Designing a minibinder against an acyl-CoA thioesterase

A lysine surrounded by binder aspartates is the most distinctive residue of this site on an acyl-CoA thioesterase from Eubacteriales. It sits among strands bearing both hydrophobic and polar side chains, close to a loop containing glycine and tyrosine. All structures and binding changes described here come from computation, and none has been observed experimentally.

Target sequence: MRTLEEVKEFFQNDVYATGTTGIEILEARPGYAKVSLSIDERHMNAANRVMGAVYYTMADFAFAVANNYDMEEAVTVTLSSQISFLSAAKGNRLFAEARVLKEGYGTTFYTVEVMDELGTQIAMVSSSGYRMHRT

Starting binder, 73 residues: GKKYTILNVQVEPDLGPDLSVVSEVLIVTVQDEDGKAAVILYDFLDGDDDIKIYRSNSELTKEDAKEILRQLN

Co-folded model of the target and the binder:
Amino acid sequence: MRTLEEVKEFFQNDVYATGTTGIEILEARPGYAKVSLSIDERHMNAANRVMGAVYYTMADFAFAVANNYDMEEAVTVTLSSQISFLSAAKGNRLFAEARVLKEGYGTTFYTVEVMDELGTQIAMVSSSGYRMHRT
Amino acid sequence: GKKYTILNVQVEPDLGPDLSVVSEVLIVTVQDEDGKAAVILYDFLDGDDDIKIYRSNSELTKEDAKEILRQLN
Repeated sequence: MRTLEEVKEFFQNDVYATGTTGIEILEARPGYAKVSLSIDERHMNAANRVMGAVYYTMADFAFAVANNYDMEEAVTVTLSSQISFLSAAKGNRLFAEARVLKEGYGTTFYTVEVMDELGTQIAMVSSSGYRMHRT
Repeated sequence: GKKYTILNVQVEPDLGPDLSVVSEVLIVTVQDEDGKAAVILYDFLDGDDDIKIYRSNSELTKEDAKEILRQLN
């Protein structure tokens, strides 16, 4: 089982999430991940609000980390996701928590909750993924 | 109990290794009167005894989830 530092090192190769967007991994284990983001100018839309795509990027990355924590035998890819935007961010630091809801036959089903440091529930995401075996 | 607004209903496949559909999974996102969201998962293969619920601060119960699912059918 990989340490958190090994997970961070592996996912550094997800440059859009960790570099361009600036998402950090806080916790990672089978079926769970927590990531964070400090809001800055990169994340703002023309109306000076956090762009909705930022929330989804955090959620999809957390989903990927939780599912692909130990990727020696297989990789899980996202099949579909649905995001419900519940509230605007009120704070300056965002979190996304991915939690397995069900392990199906070959498909996994997760929730990802997006919140800020003030406890604002910003978005709820449901994602399904398919486990692709390596050859 | 509390009243819930349905925000989204979706059906997703559970796929086998051969990419065939093994089951269909109903996923319902709801919000209570206080704005707190929850997610209900119902797998048609498993039935009512294996309903999964995610709730952070919501007070949604398994019986609330069954009632919501009944209204959708």

Each trial mutates the reference, meaning the best design so far, and is compared with it. Mutations are always in the binder, and target residues are marked as such.

Q: Trial 1 is Pro17Ala. This loop proline rests against target Tyr105, and its backbone hydrogen-bonds to target Tyr130. What follows from removing the ring?

A: Predicted binding is about the same, and the starting design remains the reference. Ala17 loses the packing but keeps the backbone bond, suggesting that the ring adds little.

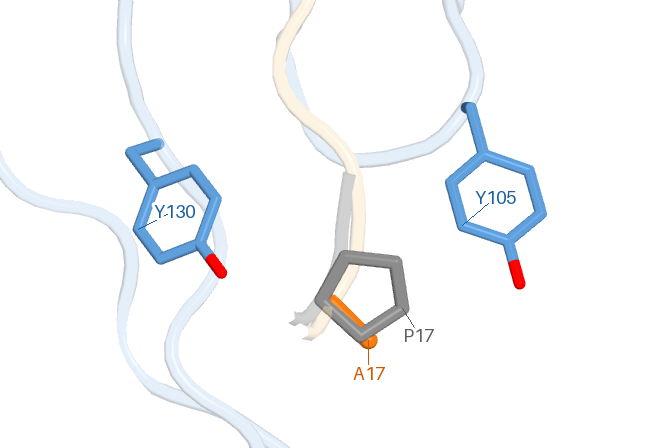
Pro17Ala with target Tyr105 and Tyr130, showing the old side chain in gray, the new one in orange and target residues in blue. These views use one predicted model apiece and draw its polar contacts as dashes; the text goes by what most predictions agree on, which may be fewer bonds.

Q: Trial 2 is Asp46Gly, at a loop residue that forms a salt bridge with target Lys102. How does it fare?

A: The modelled interaction holds level, so the reference stays. Gly46 has no lasting target contact, and binder Asp14 stops packing against target Thr107. Binder Asp43 and Asp50 still pair with the lysine, which may make this bridge dispensable.

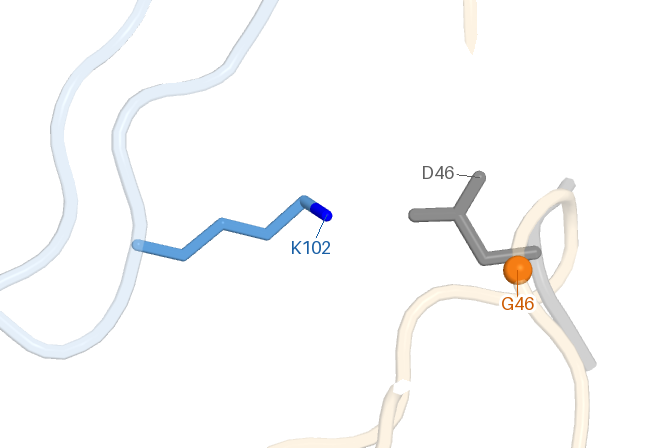
Asp46Gly beside target Lys102.

Q: Trial 3 is Asn8Leu + Gln10Asn + Asp14Ser + Leu15Met, all in strand 1. Asn8 and Gln10 touch target Gln82, and Gln10 hydrogen-bonds to target Ser126. Asp14 nestles against target Gly104, Tyr105, Thr107 and Phe109, hydrogen-bonding to the target backbone from Tyr105 to Thr107 and to that threonine's side chain. Leu15 bonds through its backbone to target Gly106 and Thr107 and leans on target Tyr130. What happens?

A: The set is predicted to weaken binding and is dropped. Leu8 and Asn10 still reach target Gln82, and Met15 contacts target Thr107 and Tyr130, but Ser14 keeps only target Phe109. Losing the aspartate's hydrogen bonds is a likely cause, though no mutation is isolated.

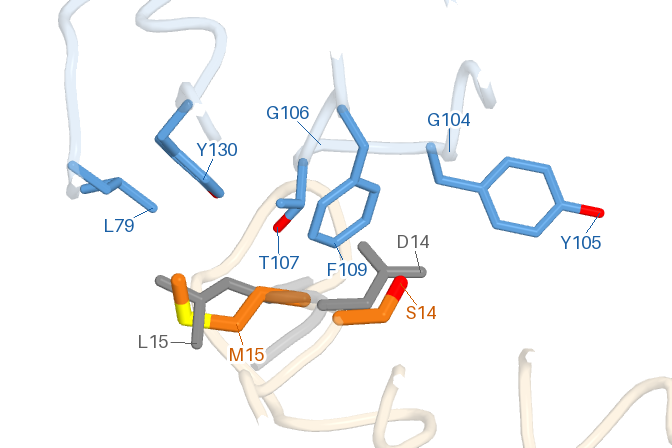
Asp14Ser + Leu15Met with target Gly104 to Thr107, Phe109 and Tyr130.

Q: Trial 4 is Glu12Leu, in strand 1, where the glutamate hydrogen-bonds to target Ser80. What does a hydrophobic replacement do?

A: It performs much like the reference in silico and is not kept. Leu12 lies against target Phe109, apparently trading a polar contact for a nonpolar one of similar worth.

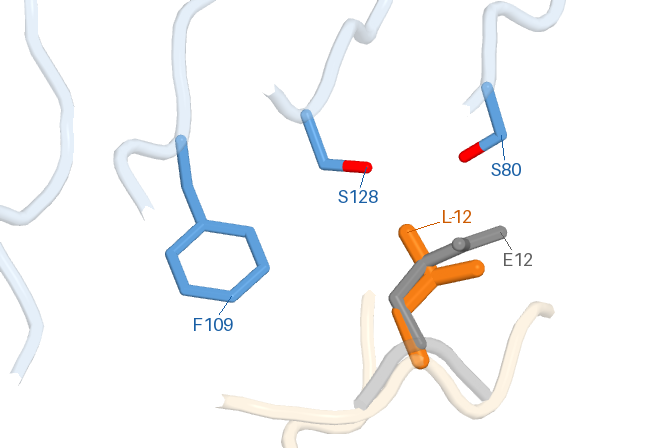
Glu12Leu with target Ser80, Phe109 and Ser128.

Q: Trial 5 is Asp14Glu + Ala37Val + Asp46Thr + Ile53Val. Asp14 bonds to target Tyr105 through Thr107, and Asp46 to target Lys102. Ala37, in strand 3, touches target Leu86 and Met124 and has a backbone bond to target Gln121. Ile53, in strand 4, grazes target Leu101. What is the result?

A: This design is less likely to bind, by the model, and is discarded. Glu14 touches only target Phe109, Val37 loses the backbone bond, and Thr46 and Val53 make only faint contact. Glutamate retains the charge but may be too long for the target loop, although the other mutations could contribute.

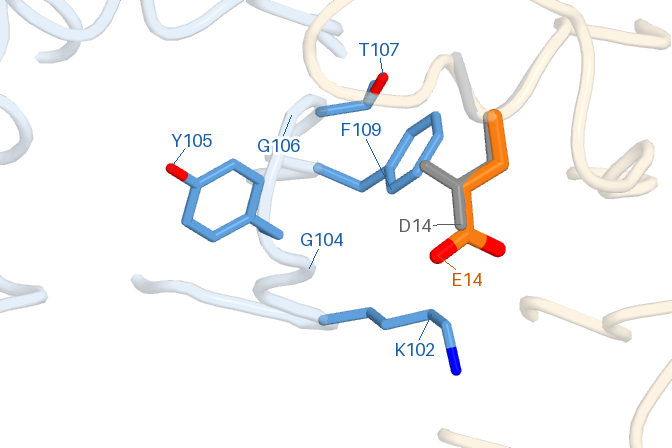
Asp14Glu with target Lys102, Gly104 to Thr107 and Phe109.

Q: Trial 6 is Gln31Val, at a strand 2 residue that just brushes target Leu86. Does it matter?

A: Predicted binding hardly changes, and the reference stands. Val31 makes no persistent contact, as might be expected at the fringe of an interface.

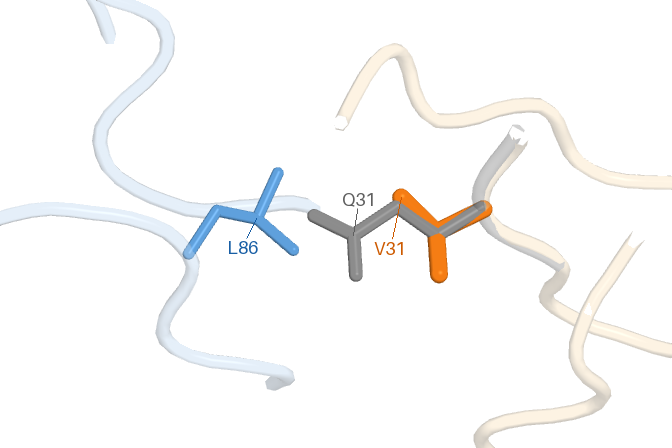
Gln31Val with target Leu86.

Q: Trial 7 is Gln31Asp + Leu41Ile + Lys52Val + Tyr54His. Gln31 skims target Leu86, and Leu41, in strand 3, sits against target Leu101, Lys102 and Phe109. In strand 4, Lys52 touches target Leu101, while Tyr54 covers target Arg99, Thr111 and Met124 and hydrogen-bonds to target Glu113. How does the combination compare?

A: It underperforms in silico and is set aside. Ile41 and Val52 touch only target Leu101, and Asp31 has no steady partner. His54 keeps the hydrogen bond but leaves target Arg99 and gains target Leu101. Binder Asp14 also loses target Phe109, which binder Ile27 picks up. Poorer packing around that phenylalanine is one possible explanation.

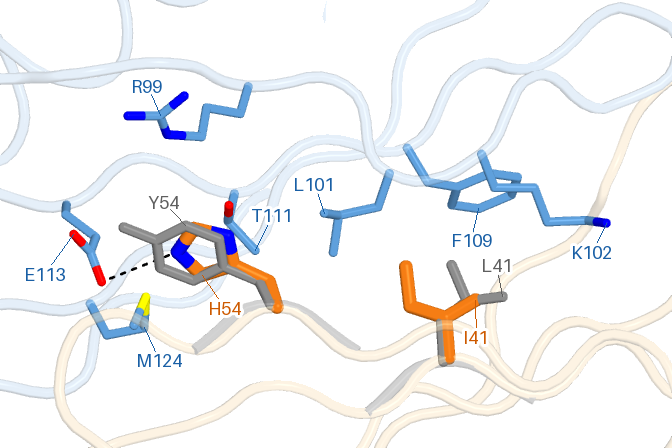
Tyr54His + Leu41Ile with target Arg99, Leu101, Phe109, Glu113 and Met124.

Q: Trial 8 is Gly16Asp + Pro17Tyr + Leu19Pro + Arg55Pro, all in loops. The backbones of Gly16 and Pro17 bond to target Tyr130, which Leu19 also touches. Pro17 meets target Tyr105, and Arg55 has no regular partner. What is the effect?

A: The modelled interaction gets weaker, so none is retained. Positions 16, 17 and 19 all lose target Tyr130. Tyr17 rests on target Tyr105, binder Asp14 loses its hold on that residue, and Pro55 makes only glancing contact. The binder may be seated differently, but no single mutation can be blamed.

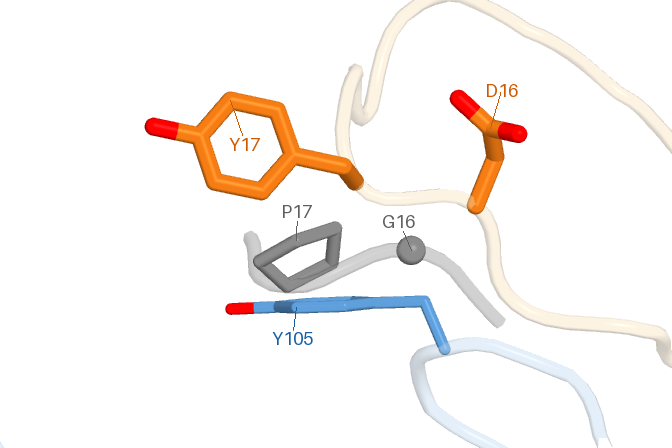
Pro17Tyr + Gly16Asp near target Tyr105, with the old binder overlaid on the new pose.

Q: Trial 9 is Asn57Gln, at a loop residue with no stable target contact. What does an extra methylene do?

A: It is predicted to strengthen binding, and this design becomes the reference. Gln57 hydrogen-bonds to the backbone of target Gly119, probably because its amide reaches farther. The gain comes despite binder Asp14 losing its packing against target Thr107.

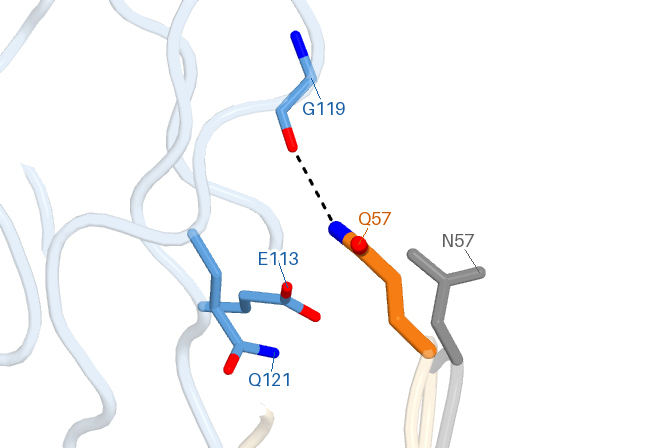
Asn57Gln with target Glu113, Gly119 and Gln121.

Q: Trial 10 is Asn8His + Leu15Met + Gly16Gln + Ala37His. Asn8 touches target Gln82, Leu15 and Gly16 both engage target Tyr130, and Ala37 meets target Leu86, Gln121 and Met124. How does the complex respond?

A: The mutations are predicted to destabilize it greatly and are dropped. His8 keeps its contact, but Met15 and Gln16 lose the packing and the bond to target Tyr130, and His37 retains only target Leu86. The bonds from binder Asp14 to target Gly106 and binder Gln57 to target Gly119 also vanish. These widespread losses plausibly add up.

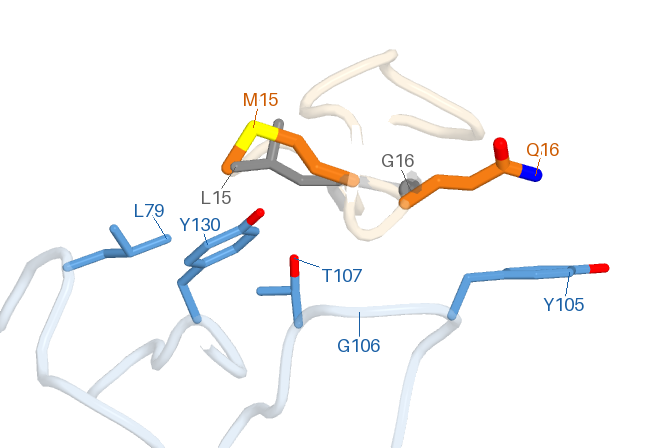
Leu15Met + Gly16Gln with target Tyr105, Gly106, Thr107 and Tyr130.

Q: Trial 11 is Leu41Trp, where the leucine fits against target Leu101, Lys102 and Phe109. What comes of a larger side chain?

A: The variant underperforms in silico, so leucine stays. Trp41 touches the same residues, but binder Asp14 loses its hydrogen bonds to target Gly106 and Thr107. The bulky indole may push that nearby polar contact out of alignment.

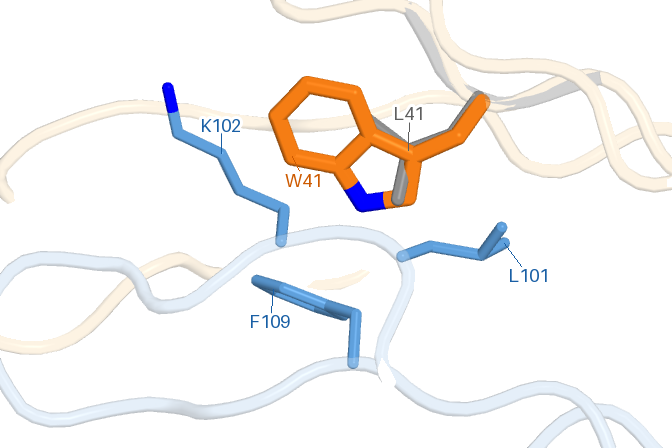
Leu41Trp with target Leu101, Lys102 and Phe109.

Q: Trial 12 is Gln57His, replacing the amide bonded to the backbone of target Gly119. How does an imidazole compare?

A: Histidine is predicted to weaken binding, and glutamine is retained. His57 merely grazes target Glu113. Like asparagine, it seems to lack the reach or geometry for the backbone bond.

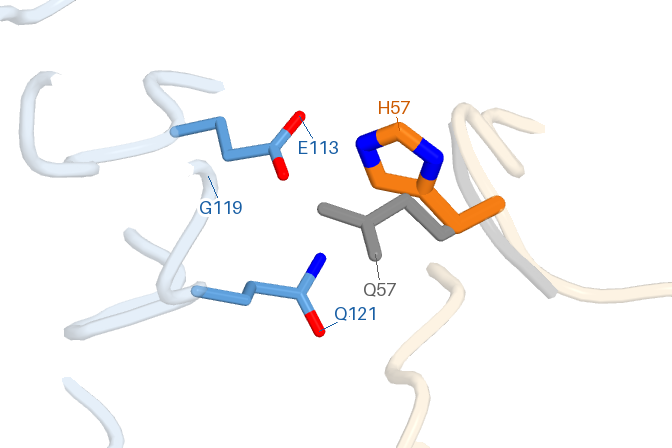
Gln57His with target Glu113, Gly119 and Gln121.

Q: Trial 13 is Gln10Leu, at the strand 1 residue that hydrogen-bonds to target Ser126. What changes?

A: The modelled interaction is about as strong as before, leaving the reference in place. Leu10 settles against target Gln82. Binder Asn8 and Ser56 gain bonds to target Gln82 and Gln121 respectively, while binder Ala37 leaves target Met124. Gains and losses may cancel.

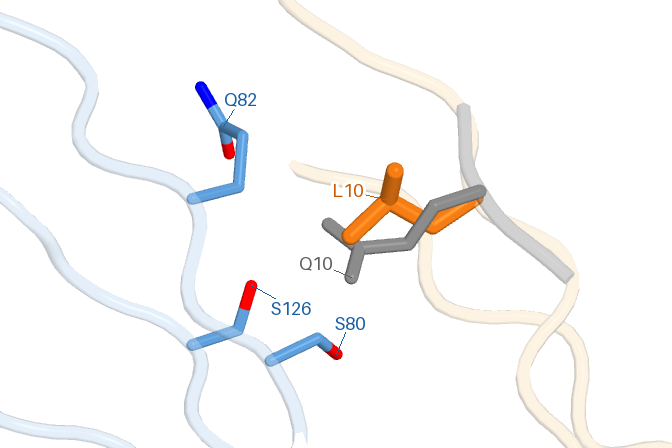
Gln10Leu with target Ser80, Gln82 and Ser126.

Q: Trial 14 is Leu15Tyr + Asp46Asn + Ile53Phe + Gln57Leu. Leu15 engages target Gly106, Thr107 and Tyr130, and Asp46 pairs with target Lys102. Ile53 brushes target Leu101, and Gln57 bonds to target Gly119. What is the outcome?

A: By the model, this design is far less likely to bind, and it is discarded. Tyr15 adds target Leu79 to its contacts and Phe53 remains peripheral, but Asn46 loses the salt bridge and Leu57 disengages. Binder Gln10 and Asp14 lose their respective bonds to target Ser126 and Gly106. The polar losses probably outweigh the added packing.

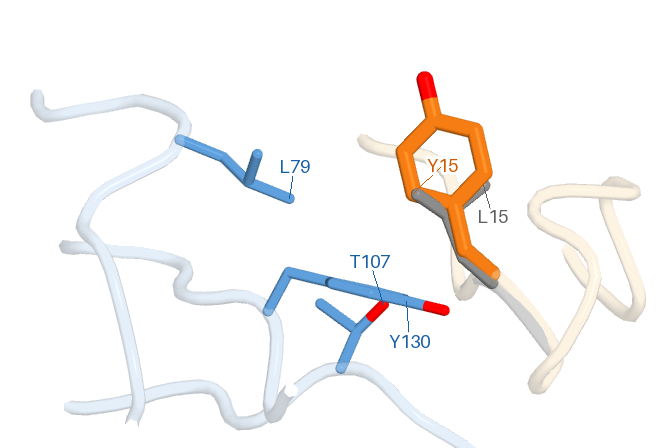
Leu15Tyr with target Leu79, Thr107 and Tyr130.

Q: Trial 15 is Gly16Asp + Lys52Arg + Tyr54Asp + Ser56Gly. The Gly16 backbone bonds to target Tyr130, and Lys52 touches target Leu101. Tyr54 lies across target Arg99, Thr111, Glu113 and Met124, and both it and loop residue Ser56 hydrogen-bond to that glutamate. What happens?

A: The set outperforms the reference in silico and replaces it. Asp54 forms a salt bridge with target Arg99 and a hydrogen bond with target Thr111. Arg52 bonds to the backbone of target Leu101, Asp16 preserves its backbone bond, and Gly56 makes only light contact. The new polar pairings may outweigh the like charges that now lie close, Asp54 by target Glu113 and Arg52 by target Lys102, but credit belongs to the whole set.

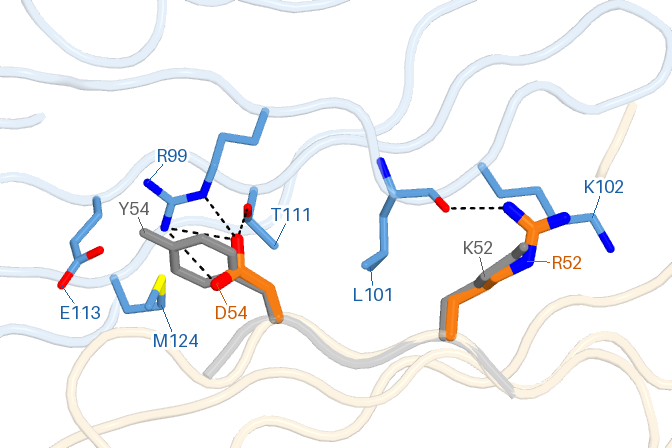
Tyr54Asp + Lys52Arg with target Arg99, Leu101, Lys102, Thr111 and Glu113.

Q: Trial 16 is Asp14Arg + Pro17Leu + Arg52Pro + Asp54Tyr. Asp14 bonds to target Tyr105 through Thr107, Pro17 to target Tyr130, Arg52 to target Leu101, and Asp54 to target Arg99 and Thr111. How does this set fare?

A: It is predicted to destabilize the complex and is not adopted. Arg14 gives up the hydrogen bonds and brings positive charge near target Lys102. Pro52 loses its bond, and Tyr54 exchanges the salt bridge for the earlier tyrosine contacts. Leu17 adds packing against target Tyr105 and His133, seemingly too little to compensate.

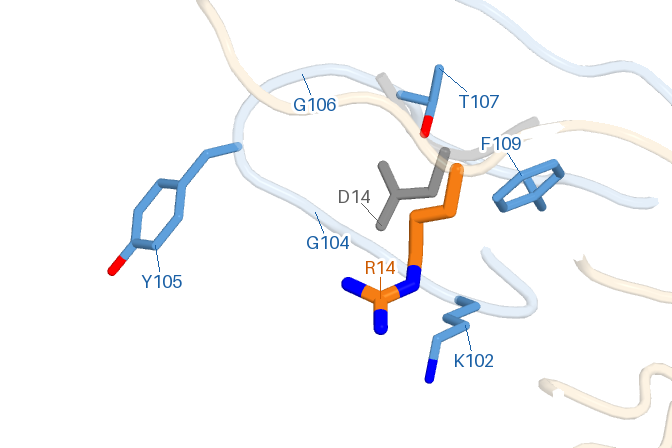
Asp14Arg with target Lys102, Gly104 to Thr107 and Phe109.

The best design overall comes from trial 15 and carries Gly16Asp + Lys52Arg + Tyr54Asp + Ser56Gly + Asn57Gln. It far outperforms the start in silico, and its interface is predicted with confidence.

Final binder: GKKYTILNVQVEPDLDPDLSVVSEVLIVTVQDEDGKAAVILYDFLDGDDDIRIDRGQSELTKEDAKEILRQLN

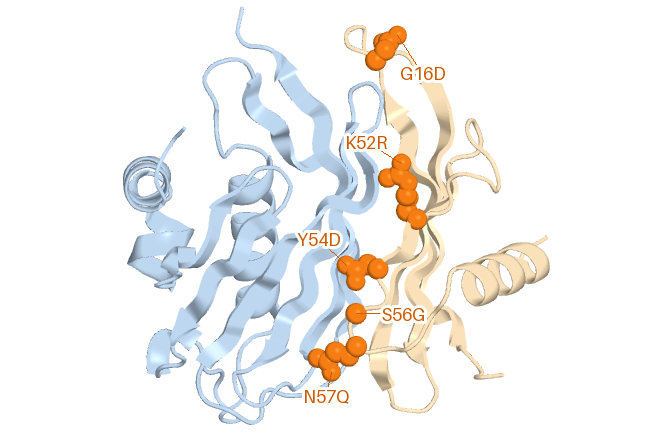
The whole final complex, with the target pale blue, the binder pale orange and side chains that differ from the start as orange spheres.

The predictions favor an aspartate at binder position 14, hydrogen-bonded to target Tyr105 through Thr107, followed by Leu15 and a loop whose backbone engages target Tyr130. They favor modest hydrophobic side chains along strand 3, especially leucine at 41 against target Leu101 and Phe109. Glutamine at 57, reaching target Gly119, is the only gain traced to a single mutation. Arginine at 52 and aspartate at 54 are favored as part of a group, and acidic residues remain around target Lys102.

Binder positions 10, 12, 17, 31 and 46 each tolerate the single mutation tried. The predictions disfavor tryptophan at 41 and histidine at 57. With less certainty, since those changes come in groups, they also disfavor replacing binder Asp14, even with glutamate, or loosening the hold on target Tyr130.